# Design review: a minibinder for an Anaerolineae cupin

The target is a cupin type-2 domain-containing protein from Anaerolineae.

Target sequence: MLLIDHASQAVDWRGRDKNVAQRTLVSAQTGATNLTIWELHSPVDTGAPMHVHPHEETITVLQGHIVARIGEERVEAHTGQTIYMPVDVPHGFRVVGDAPAHLLVVFPVGDVTYEYMRSRYNPADVNERLA

Starting binder: MLDPDERILFPGPDPDRLARHFIAYGAARRAGGSRPTPAALALVPDDVELVRGRDPPPFEDFSRLR

All structures and effects on binding here are computed estimates, and none has been measured.

## The binder's first two helices and its loops

Trial 1. Introducing I8P and P11L is predicted to raise binding to the target. In the loop after helix 1, binder P11 touches only target P49. Leucine keeps that contact, reaches target Y116 and R118, and forms a backbone hydrogen bond with target S119. In helix 1, binder position 8 largely withdraws from target R94, while binder D3 gains a salt bridge to target R74. The leucine's reach is a plausible source of the gain, but neither change is isolated. Both enter the incumbent, the best design so far.

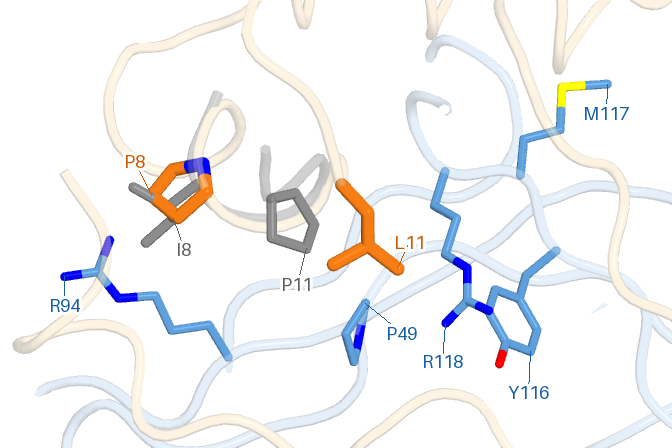
P11L and I8P near target P49, R94, Y116 and R118, with old side chains gray, new ones orange and target residues blue. These views use one predicted model apiece and draw its polar contacts as dashes; the text goes by what most predictions agree on, which may be fewer bonds.

Trial 2. Carrying R30Y and R54I, the modelled complex appears less stable than the incumbent. In helix 2, binder Y30 rests against target D88 as the arginine does. In the loop after the binder's strand, isoleucine gives up the salt bridge from R54 to target D111 and only grazes target V112, T113 and Y114. Trading a charge pair for so little packing may explain the loss. Both changes are dropped.

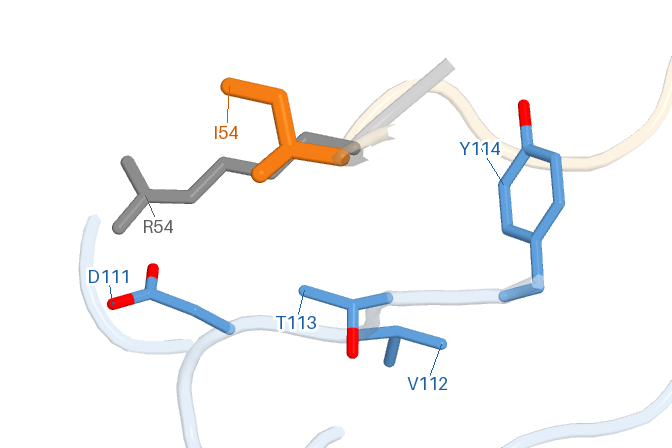
R54I beside target D111, V112, T113 and Y114.

Trial 3. Under A19Q, the interface is expected to become weaker. Binder A19, in helix 2, has no steady partner, whereas glutamine lies against target R69. Meanwhile binder E6 loses its salt bridge to that arginine, and binder D3 and E6 stop packing against target R74. In this setting, the glutamine seems to disturb the N-terminal contacts. The incumbent stands.

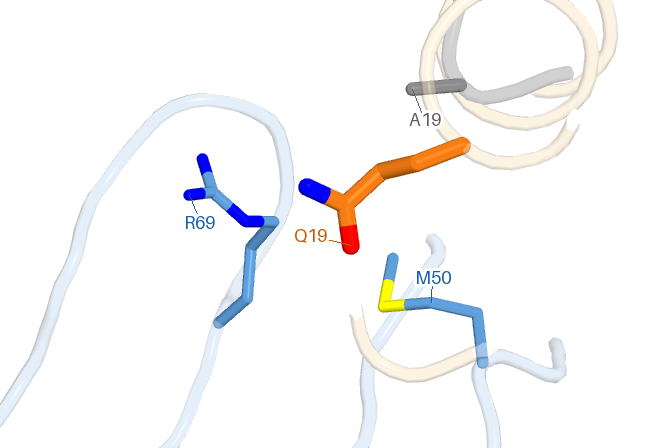
A19Q near target M50 and R69.

Trial 4. P4A with L11A is flagged for a predicted affinity loss. Binder P4, in helix 1, makes no steady contact, while binder L11 spans target P49, Y116 and R118. The variant cannot be placed reliably on the target, so its contacts are unknown. Alanine is probably too short to cover the leucine's patch, though removing the proline could also matter. Neither change is kept.

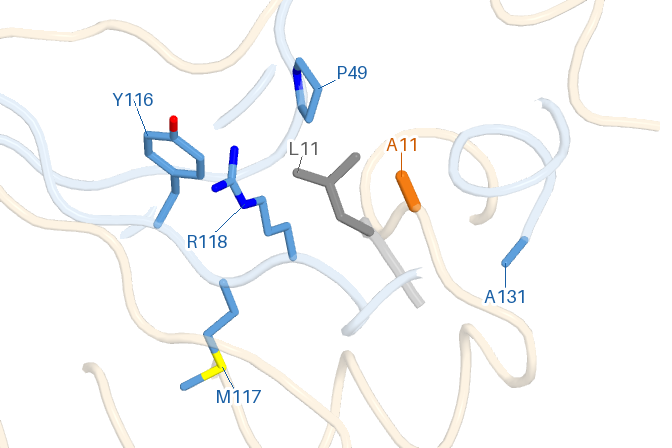
L11A with target P49, Y116, M117 and R118.

## The patch around target P49, M50 and H51

Trial 5. Introducing E6D and P57I is predicted to lower binding. In helix 1, binder D6 keeps the salt bridge to target R69 and trades packing against target R74 for a salt bridge. Binder P57, in the loop after the strand, nestles among target P49, H51, Y114 and Y116. Of these, isoleucine retains H51 and Y114, and it adds a backbone hydrogen bond to target R14. Either the shorter acid or the loss of proline's rigid ring could be responsible, and both changes are discarded.

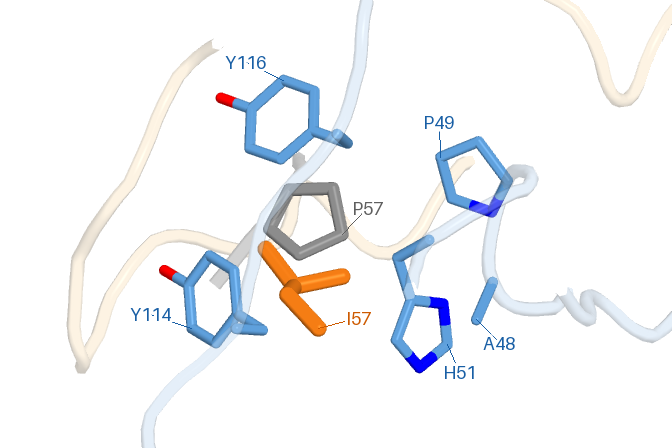
P57I among target P49, H51, Y114 and Y116.

Trial 6. Carrying L9N, F22G and R29Y, the computed complex appears far less stable than the incumbent. Before the changes, binder L9 in helix 1 covers target M50, G92 and F93. In helix 2, binder F22 sits among target M50, H51, V52, P90, Y116 and M117, and binder R29 forms a salt bridge with target E115. No trustworthy arrangement emerges for the variant. Stripping out hydrophobic anchors and a charge pair probably dismantles the core, though the damage cannot be apportioned. The incumbent remains.

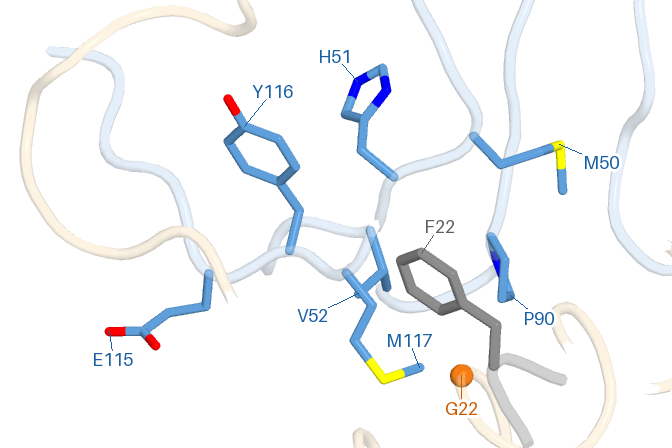
F22G facing target M50, H51, V52, P90, Y116 and M117.

Trial 7. Under L11Y and P58V, both in loops, the interface is predicted to weaken. Binder Y11 still meets target P49 and R118 but lacks the leucine's contact with target Y116 and its backbone bond to target S119. Binder position 58 also leaves target Y116, with valine merely brushing target G15 and P49. Poorer coverage of that target tyrosine may be the cost. Neither change is retained.

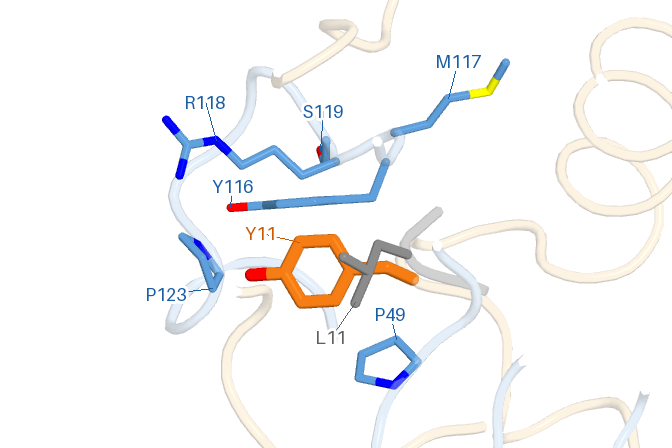
L11Y alongside target P49, Y116, R118 and S119.

Trial 8. L9I alone is flagged for a predicted drop in affinity. Binder L9 makes a backbone hydrogen bond to target M50 while fitting against target M50, G92 and F93. With isoleucine, the binder's placement becomes uncertain. The two side chains match in size and are both hydrophobic, which suggests that shape matters: branching next to the backbone may suit neither this site nor helix 1. Leucine stays.

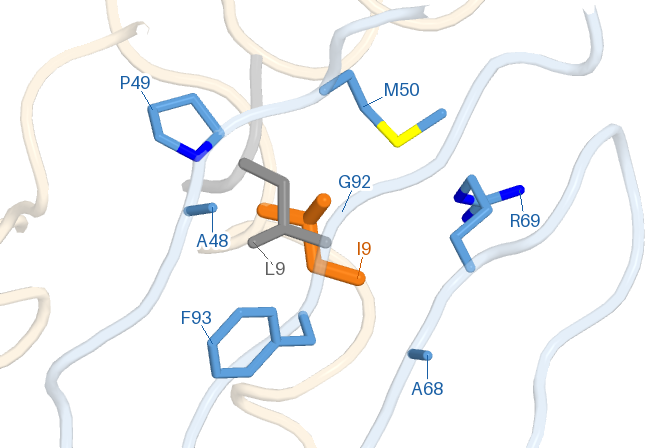
L9I with target P49, M50, G92 and F93.

## The binder's loops along the rim

Trial 9. Introducing P56A is expected to leave binding about the same. In the loop after the strand, binder P56 leans on target Y114. Alanine instead touches target W38 and makes backbone hydrogen bonds to target R14 and Y114. Binder D55 gains a backbone bond with target V112, while binder P57 loses target P49 and Y116. The gains and losses seem to cancel, and the incumbent keeps proline.

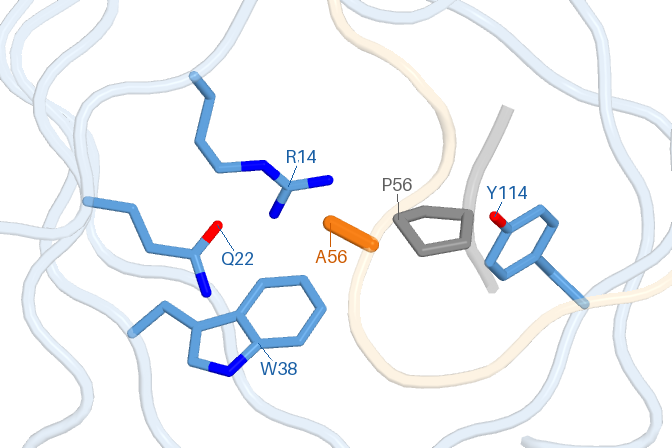
P56A near target R14, Q22, W38 and Y114.

Trial 10. Carrying D46T, the modelled complex appears about as stable as the incumbent. This loop position, ahead of the binder's strand, has a backbone hydrogen bond to target R120 with either residue, which may be why the side chain matters little. A new contact between binder D47 and target Y121 brings no clear benefit, and the change is not adopted.

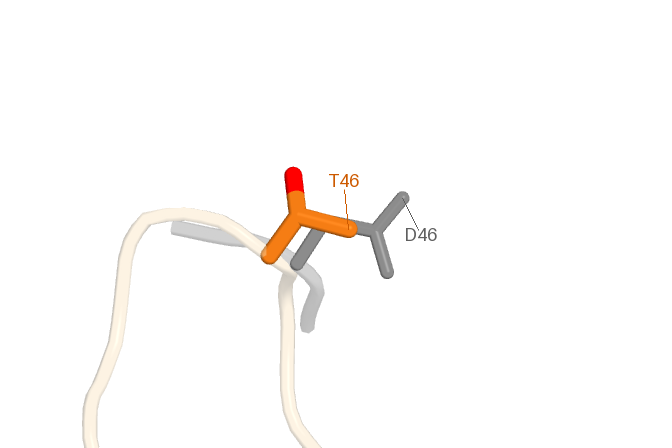
D46T, with no target residue close enough to be drawn.

Trial 11. Under L2I and L11I, the interface is predicted to become weaker. In the incumbent, binder L2 near the N-terminus lies against target R69, and binder L11 covers target P49, Y116 and R118. The variant yields no dependable geometry to compare. Isoleucine's branching may fit poorly at either site, but the pair cannot show which. Both leucines remain.

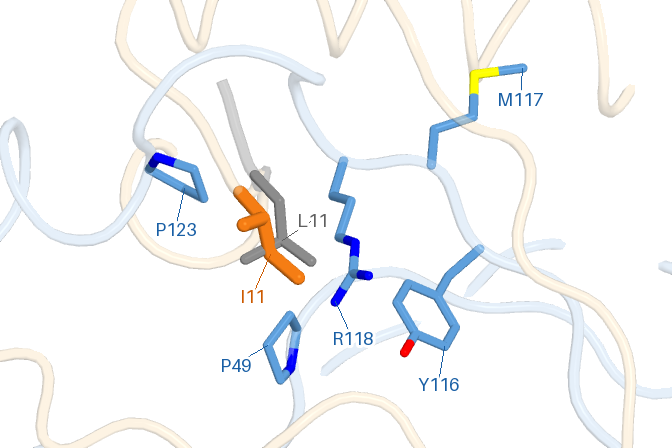
L11I beside target P49, Y116, M117 and R118.

Trial 12. P36V is flagged for a predicted affinity gain. In the loop after helix 2, proline and valine alike only skim target E115. Nearby, binder S34 gains a hydrogen bond to target D88, while salt bridges from binder R52 to target E115 and binder E60 to target R16 disappear. Releasing the proline may let the loop settle differently, but the contacts do not clearly explain the gain. V36 joins the incumbent.

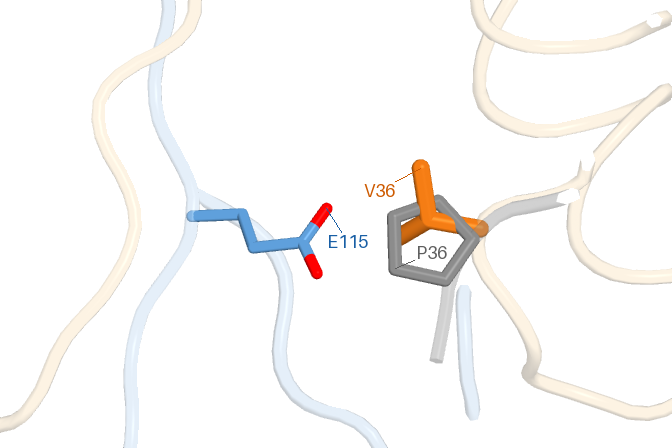
P36V near target E115.

## Binder helices 2 to 4

Trial 13. Introducing H21A and G32A, both in helix 2, is predicted to raise binding. Binder position 21 makes only glancing contact with target M117 before and after, and position 32 has no steady partner. Farther away, binder F59 picks up target L40. These contacts explain little. Alanine favors a helix more than histidine or glycine does, so a steadier helix 2 is a reasonable inference. Both changes carry forward.

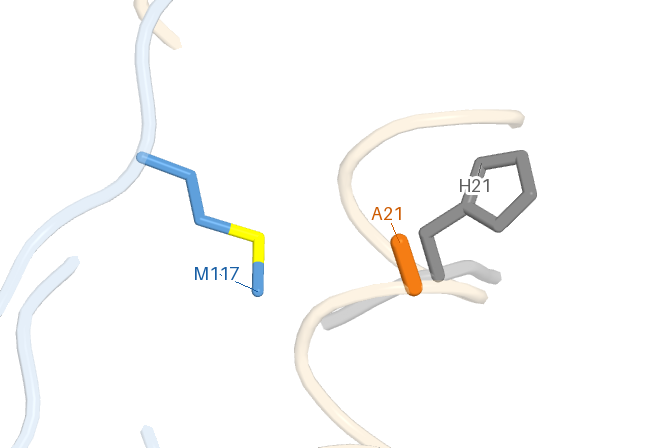
H21A next to target M117.

Trial 14. Carrying A19Q, the modelled complex appears more stable than the incumbent. Where alanine has no steady contact, binder Q19 now hydrogen-bonds to the backbone of target G71, and binder E6 keeps its salt bridge to target R69. In trial 3, the same glutamine lies against that arginine and the bridge is lost. The backgrounds differ only by P36V, H21A and G32A, which may alter how helix 2 presents the amide. Q19 is adopted.

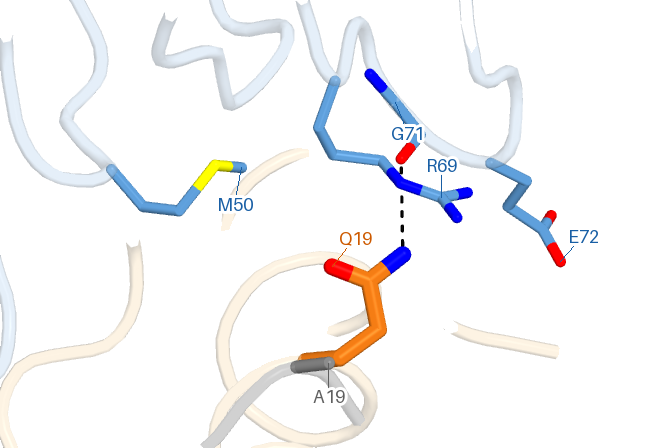
A19Q with target M50, R69, G71 and E72.

Trial 15. Under D16E, L43A and D61E, the interface is expected to become stronger. Binder positions 16 and 43, in helices 2 and 3, have no steady target contact in either form. In helix 4, binder D61 sits near the like charge of target D17, whereas E61 forms a salt bridge with target R118. Binder F59 also shifts from target V20 and F93 onto target P49, and binder E60 loses its backbone bond to target G47. Replacing repulsion with attraction is a likely contributor, although D61E is not tested alone. All three changes are kept.

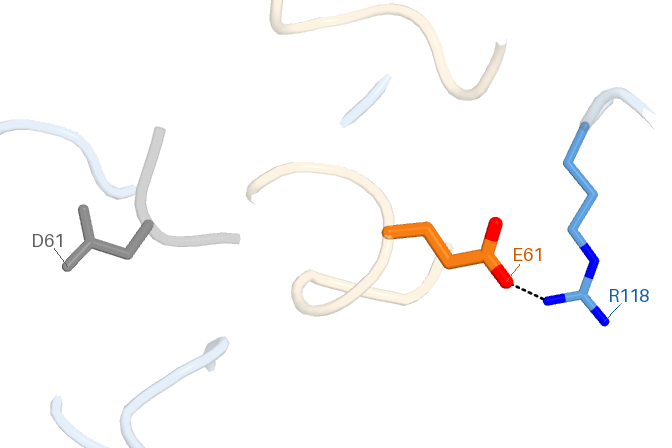
D61E near target R118, with the old binder laid onto the new pose.

## The strand pairing

Trial 16. E49R is flagged for a large predicted affinity loss. In the binder's strand, E49 pairs backbone to backbone with target R118 and rests against target R120. Arginine preserves both contacts and adds a salt bridge to target E128, but places a positive charge close to target R118. The bond from binder Q19 to target G71 also disappears. Repulsion among the arginines probably outweighs the new bridge, and glutamate stays.

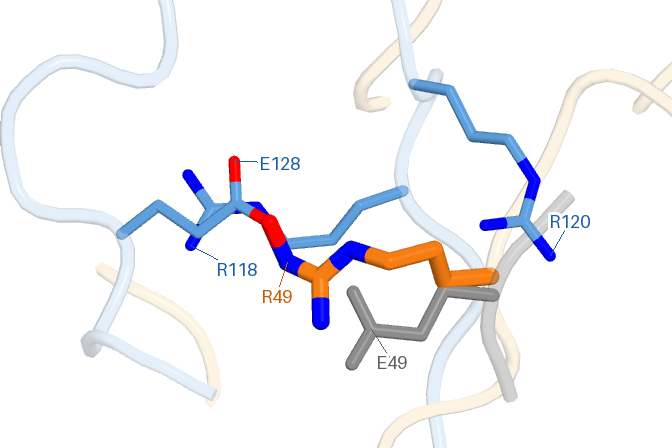
E49R among target R118, R120 and E128.

## The whole interface

The best design is the incumbent from trial 15, predicted to bind far better than the start and modelled with a confident interface. It carries I8P, P11L, D16E, A19Q, H21A, G32A, P36V, L43A and D61E.

Final binder: MLDPDERPLFLGPDPERLQRAFIAYGAARRAAGSRVTPAALAAVPDDVELVRGRDPPPFEEFSRLR

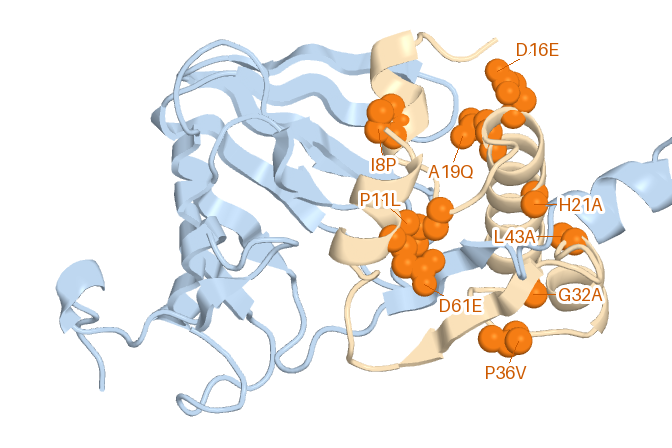
The final complex, with the target pale blue, the binder pale orange and side chains that differ from the start as orange spheres.

The predictions favor a closely fitted hydrophobic core: binder L9 against target M50, G92 and F93, binder L11 across target P49, Y116 and R118, and the aromatic binder F22 between the target's M50 and Y116 segments. The case for leucine is clearest at position 9, where even isoleucine fares worse. Support for positions 11 and 22 comes from combined changes.

Beside this core, the favored designs pair the backbone of binder E49, V51 and G53 with target R118, Y116 and Y114. They offer acids to the target's arginines, with binder D3 and E6 near target R74 and R69, and binder E49 and E61 near target R118. Binder R29 supplies the opposite charge for target E115. The predictions also favor valine at binder position 36 and alanines at 21 and 32, with glutamine at 19 helping once those are present.

Binder positions 46 and 56 tolerate the changes tried. The predictions argue most strongly against a positive charge at binder position 49 and against stripping the core, and they suggest caution with isoleucine in place of interface leucines or with replacing binder R54, P57 and P58.